Substitutions in a minibinder against 1,4-dihydroxy-2-naphthoyl-CoA hydrolase

The target was a 1,4-dihydroxy-2-naphthoyl-CoA hydrolase, or possibly one domain of it, from an unclassified source. The site comprised an exposed strand edge, a neighbouring helix and the surrounding loops.

Target sequence: MSTPVHRATRQVRFQHCDPAGIVFYPRYFELLEEIVTTWLASLTDAGSEAALLAARGEAPRIERLECRFSRPSLLGEHIDYTLEVRDVDAARVTLDYRIQHGTEERVAGTIVLRWYRFAPRPEAAALPPTLRTRLGPPAQRT

Starting binder, 67 residues: MKFYFSSDDGVSAEIVIEKEGEDYWSAKIDVSKPSYNPIDILFLIKGVLEKLFRNAKEVDIKLIVKD

All structures and binding effects described here were computed predictions, not measurements. Initially, the binder's fourth strand formed backbone hydrogen bonds with target Glu63, Leu65, Cys67 and Phe69, while its helix lay against target Phe24, Tyr25, Pro26 and Phe29. Each design modified the best binder so far, called the baseline, and its substitutions were kept only where stated.

Grafting proline 34 to valine and lysine 46 to glutamate onto the starting binder loosened its predicted grip. Pro34 had contacted target Arg61 and Tyr116, and Lys46 had rested on target Phe24. No reliable complex emerged, so the new contacts were unknown.

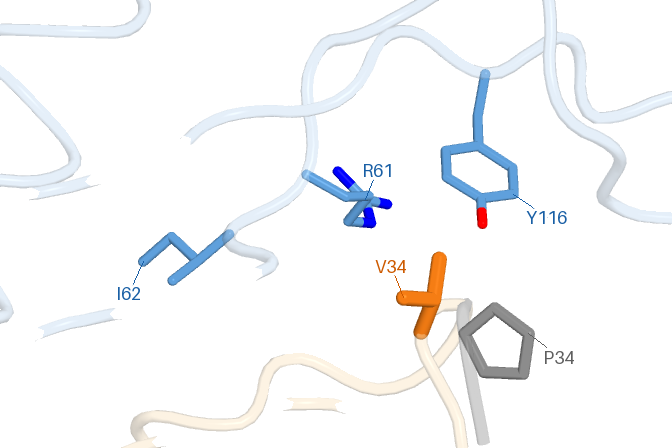
Proline 34 to valine near target Arg61, Ile62 and Tyr116, with the old side chain gray, the new one orange and target residues blue. Throughout, dashed lines are the polar contacts of just the one model drawn; the text goes by what most predictions agree on, which may be fewer bonds.

Once proline 34 to lysine, leucine 42 to isoleucine and leucine 63 to methionine were in the sequence, predicted affinity was far lower. Leu42 had lain against target Pro26 and Phe29, and Leu63 had paired with target Leu65. The binder could not be placed confidently; a looser loop or a β-branched side chain in the helix may have contributed.

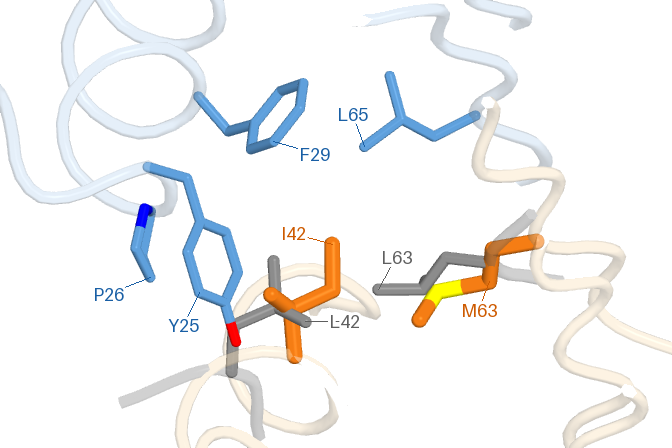
Leucine 42 to isoleucine and leucine 63 to methionine, with target Tyr25, Pro26, Phe29 and Leu65.

The verdict on lysine 46 to arginine, aspartate 60 to tyrosine and valine 65 to isoleucine was greatly reduced predicted binding. Val65 had paired with and leaned against target Glu63, whereas Asp60 had only grazed the target. Without a dependable model, the loss went unexplained.

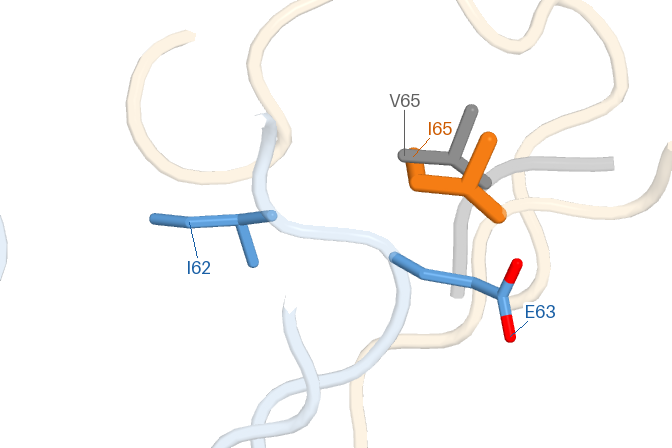
Valine 65 to isoleucine beside target Ile62 and Glu63.

When introduced together, lysine 46 to leucine, aspartate 60 to serine and leucine 63 to tyrosine had little effect on predicted binding. Position 46 traded target Phe24 for Pro26 and Phe29, Ser60 stayed peripheral, and Tyr63 added packing against target Ile62 and Leu65. Binder Tyr36 gained contacts while Asn37, Ile39 and Leu42 lost some, so the changes may have cancelled.

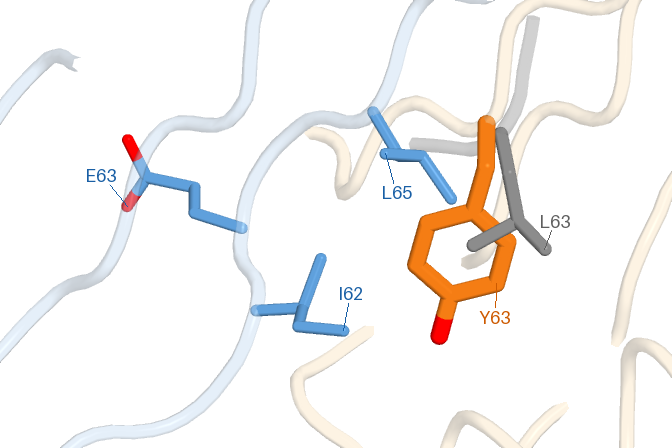
Leucine 63 to tyrosine beside target Ile62, Glu63 and Leu65.

Leucine 42 to isoleucine, phenylalanine 43 to histidine and isoleucine 61 to valine were assessed next, and the prediction was a large loss. Phe43 had covered target Phe24, Pro26, Arg27 and Glu30, and Ile61 had met target Cys67 and Phe69. Smaller side chains might have thinned this packing, although the new arrangement was uncertain.

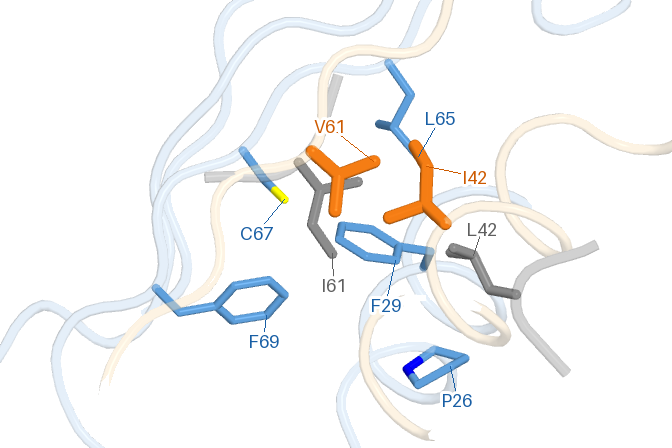
Isoleucine 61 to valine and leucine 42 to isoleucine, overlaid on the baseline pose, with target Pro26, Phe29, Cys67 and Phe69.

Bearing tyrosine 36 to valine, lysine 46 to serine and phenylalanine 53 to isoleucine, the binder was predicted to bind more strongly. Ser46 touched target Tyr25 as well as Phe24, and Ile53 kept target Tyr25 and added Phe69. Position 36, already marginal, had no steady contact. Binder Leu42 gained packing and a backbone hydrogen bond with target Tyr25, though Pro34 and Val59 lost packing. Smaller side chains may have let the helix settle around that tyrosine. All three substitutions entered the baseline.

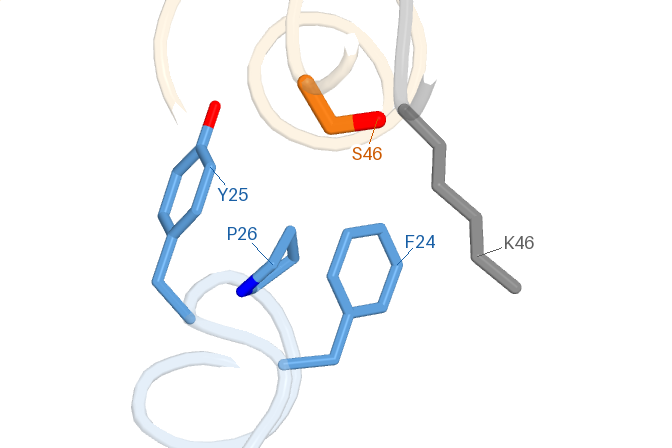
Lysine 46 to serine beside target Phe24, Tyr25 and Pro26.

Adding proline 38 to alanine and isoleucine 45 to alanine tightened the modelled grip. Like their predecessors, Ala38 met target Ile62 and Ala45 only brushed target Tyr25. Backbone hydrogen bonds appeared from binder Val36 to target Arg61 and from Ser46 to target Tyr25, while contacts with target Glu30 and Glu33 lapsed. The benefit seemed indirect, perhaps reflecting alanine's preference for helices. Both substitutions were carried forward.

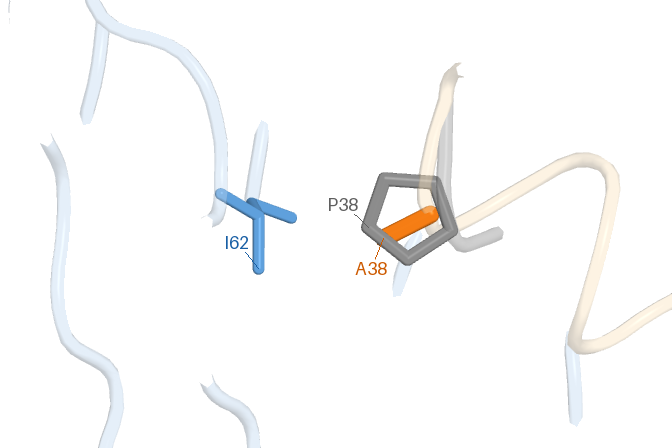
Proline 38 to alanine beside target Ile62.

With serine 35 to glutamate, arginine 54 to phenylalanine and isoleucine 61 to methionine in place, expected affinity fell sharply. Ser35 had hydrogen-bonded through its backbone to target Arg61, and Arg54 had formed a salt bridge with target Asp18. No trustworthy pose resulted, but losing that bridge or disturbing the packing of binder Ile61 were plausible causes.

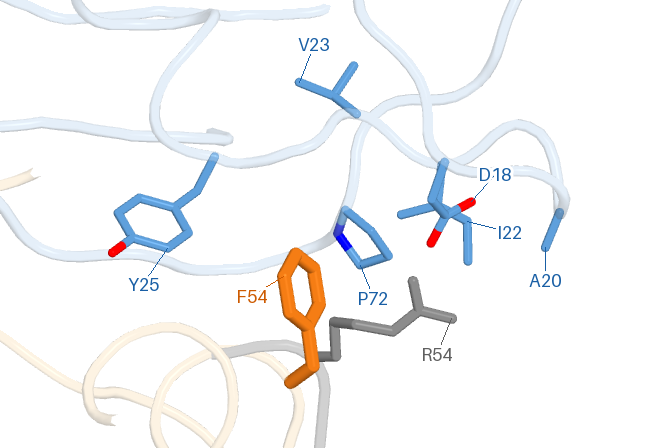
Arginine 54 to phenylalanine among target Asp18, Ala20, Ile22 and Tyr25.

For serine 35 to threonine, serine 46 to lysine and isoleucine 53 to alanine, the computed verdict was much weaker binding. The new contacts could not be assigned. Alanine was probably too short to bridge target Tyr25 and Phe69 as Ile53 had, and restoring lysine may have undone the contacts of Ser46 with target Tyr25.

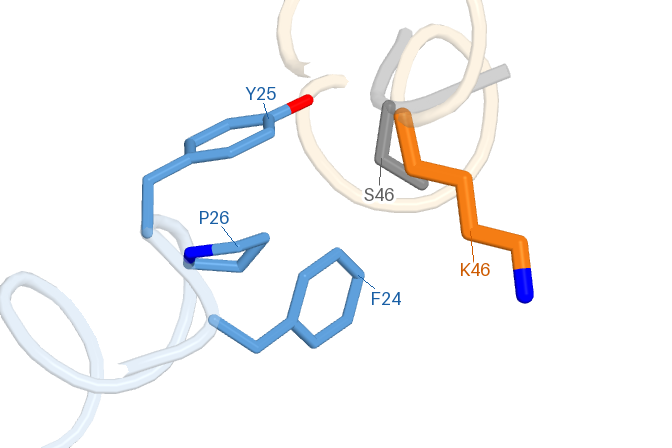
Serine 46 to lysine beside target Phe24, Tyr25 and Pro26.

Introducing phenylalanine 43 to methionine and glutamate 58 to arginine left predicted binding about the same. Met43 held target Phe24 and Pro26 but released Arg27 and Glu30, and binder Ile39 picked up the latter, possibly compensating. Position 58 still lay against target Arg68, despite now sharing its charge.

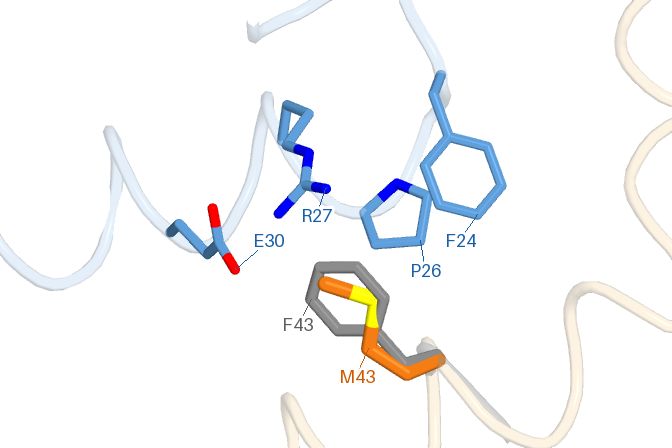
Phenylalanine 43 to methionine with target Phe24, Pro26, Arg27 and Glu30.

Evaluation of isoleucine 39 to leucine and phenylalanine 43 to leucine returned a predicted loss. Leu39 kept target Phe29 but exchanged Ile62 for Glu30 and Glu33, while Leu43 reached only target Phe24 and Pro26. Met43 had been tolerated with the same reduced footprint, so those missing contacts alone did not explain the result.

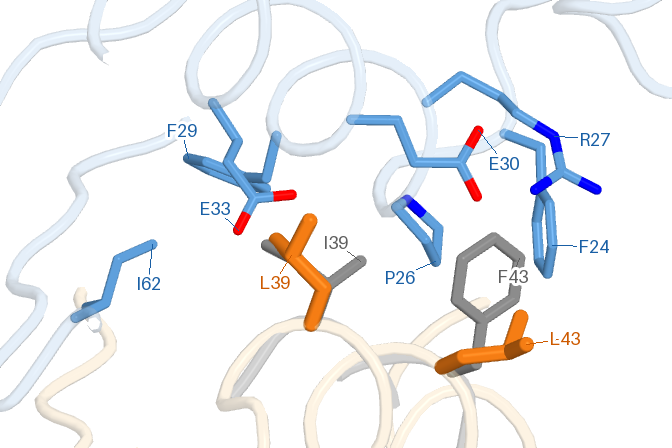
Isoleucine 39 to leucine and phenylalanine 43 to leucine, with target Phe24, Pro26, Phe29, Glu30, Glu33 and Ile62.

Carrying lysine 57 to leucine, lysine 62 to histidine and aspartate 67 to glutamine, the binder was expected to bind far less strongly. Lys57 had been peripheral, Lys62 had lain along target Glu66, and Asp67, though near target Glu63, had formed a salt bridge with target Arg114. Removing complementary charges may have mattered, but the model was too uncertain to tell.

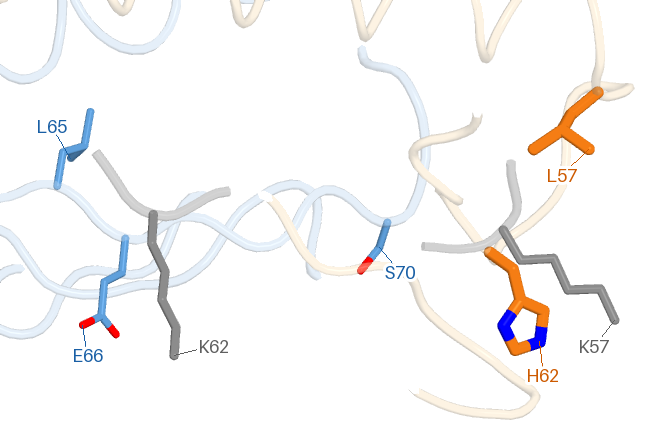
Lysine 62 to histidine and lysine 57 to leucine, overlaid on the baseline pose, with target Leu65, Glu66 and Ser70.

Grafting valine 36 to tyrosine and glutamate 50 to arginine onto the baseline weakened its computed grip. Position 36 lost its backbone hydrogen bond to target Arg61. Glu50 had sat near the like-charged target Asp18; Arg50 kept the contact with target Phe24 but formed no salt bridge. Reversing the charge was apparently insufficient in this combination.

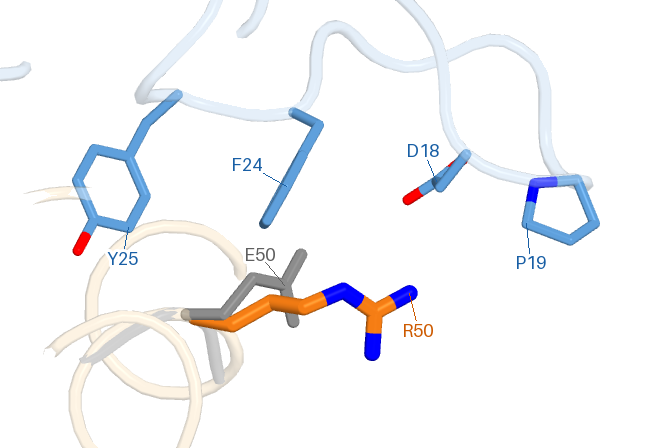
Glutamate 50 to arginine near target Asp18, Pro19, Phe24 and Tyr25.

Once proline 34 to glutamine, valine 36 to aspartate and alanine 38 to leucine were present, modelled affinity was lower. Gln34 engaged target Arg61, Tyr116 and the Ile62 backbone, and Leu38 stayed against target Ile62. Asp36 formed a salt bridge with target Arg61, but the backbone bonds from binder positions 35 and 36 to that arginine disappeared. These exchanges did not clearly account for the loss.

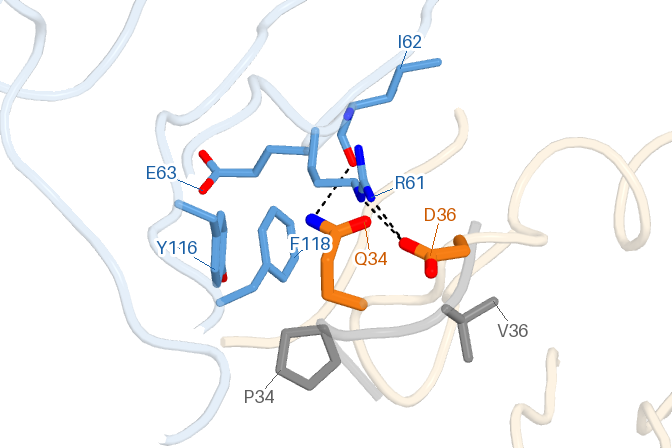
Proline 34 to glutamine and valine 36 to aspartate near target Arg61, Ile62 and Tyr116.

The verdict on alanine 45 to methionine, glutamate 58 to tyrosine and leucine 63 to tyrosine was reduced predicted binding. Met45 remained marginal, Tyr58 stayed on target Arg68, and Tyr63 added packing against target Leu65. Binder Tyr24 and Asp60 gained polar contacts with target Arg68, while Ile39 left target Ile62. The contacts offered no clear cause.

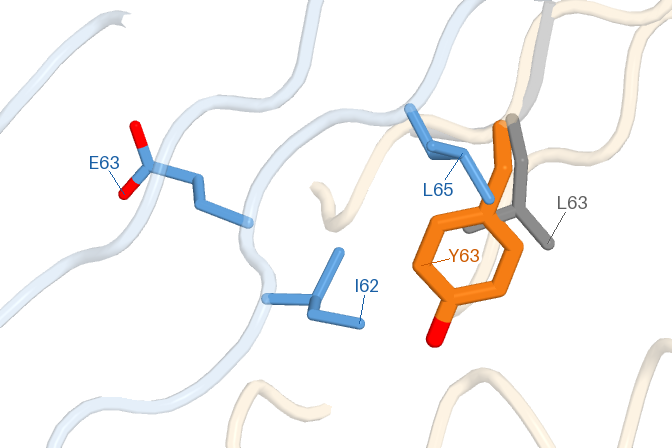
Leucine 63 to tyrosine with target Ile62, Glu63 and Leu65.

When introduced into the baseline, tyrosine 4 to aspartate, serine 35 to proline and glutamate 50 to glutamine improved predicted binding. Position 4 had no steady target contact before or after. Pro35 replaced a backbone hydrogen bond to target Arg61 with packing against Arg61, Tyr116, Phe118 and Pro122. Gln50 kept target Phe24 and hydrogen-bonded to target Asp18 and the Val23 and Tyr25 backbones, its neutral amide probably relieving repulsion while supplying a donor. Binder Leu42 and Val59 regained packing, although Val36 and Ser46 lost their backbone bonds to the target. All three substitutions were kept, their separate contributions unresolved.

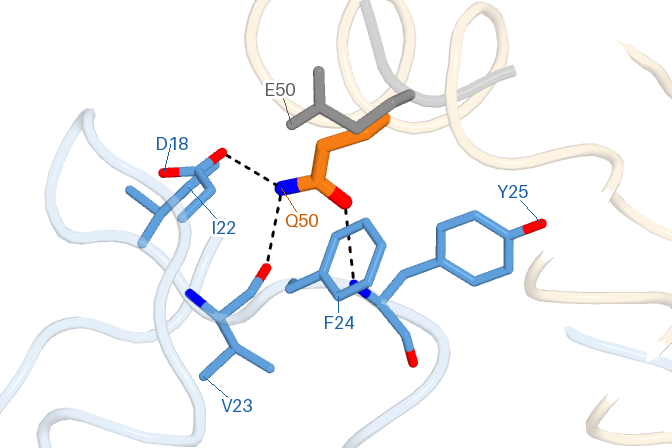
Glutamate 50 to glutamine near target Asp18, Val23, Phe24 and Tyr25.

Proline 34 to alanine, phenylalanine 43 to tyrosine and arginine 54 to glutamate were assessed together, giving a large predicted loss. Pro34 had only skimmed target Tyr116, while Arg54 had rested on target Ala20 and Ile22. No convincing complex was obtained; a hydroxyl crowding the Phe43 position, or a negative charge near target Asp18, might have been responsible.

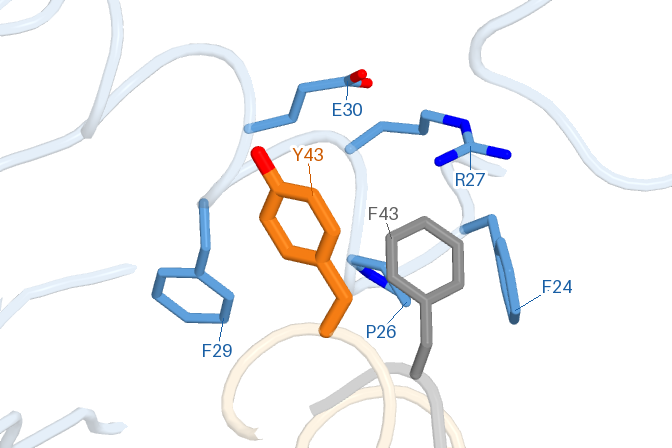
Phenylalanine 43 to tyrosine with target Phe24, Pro26, Arg27, Phe29 and Glu30.

The best design overall combined Asp4, Pro35, Val36, Ala38, Ala45, Ser46, Gln50 and Ile53. It was predicted to bind far better than the starting binder, with a confidently modelled interface.

Final sequence: MKFDFSSDDGVSAEIVIEKEGEDYWSAKIDVSKPPVNAIDILFLASGVLQKLIRNAKEVDIKLIVKD

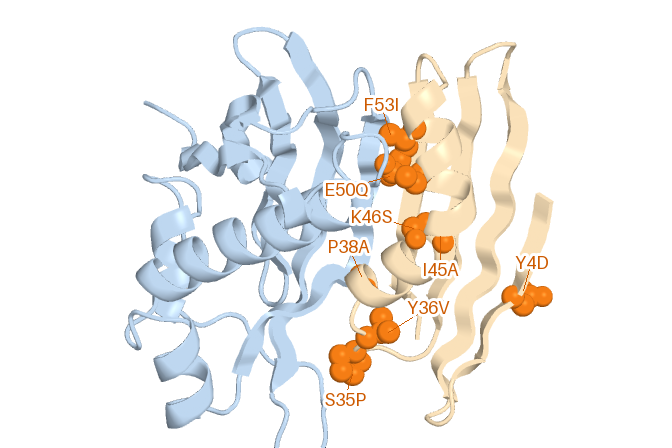
The whole final complex, with the target pale blue, the binder pale orange and side chains that differ from the start as orange spheres.

For this target, the predictions favored a binder strand whose backbone paired with the target's edge at binder positions 59, 61, 63 and 65, with isoleucine at 61. Beside it they favored a hydrophobic helix face of Ile39, Leu42, Phe43, Leu49 and Ile53 over target Phe24, Tyr25, Pro26 and Phe29, with methionine tolerated once at 43. The better designs had small residues at binder positions 38, 45 and 46, a neutral amide at 50 facing target Asp18, and proline at 35 against target Tyr116 and Phe118. The predictions disfavored designs that put isoleucine at 42, shortened Ile53, or replaced binder Pro34, Arg54, Ile61 or the charged Lys62 and Asp67. Because substitutions always came in groups, each single-position preference remained an inference.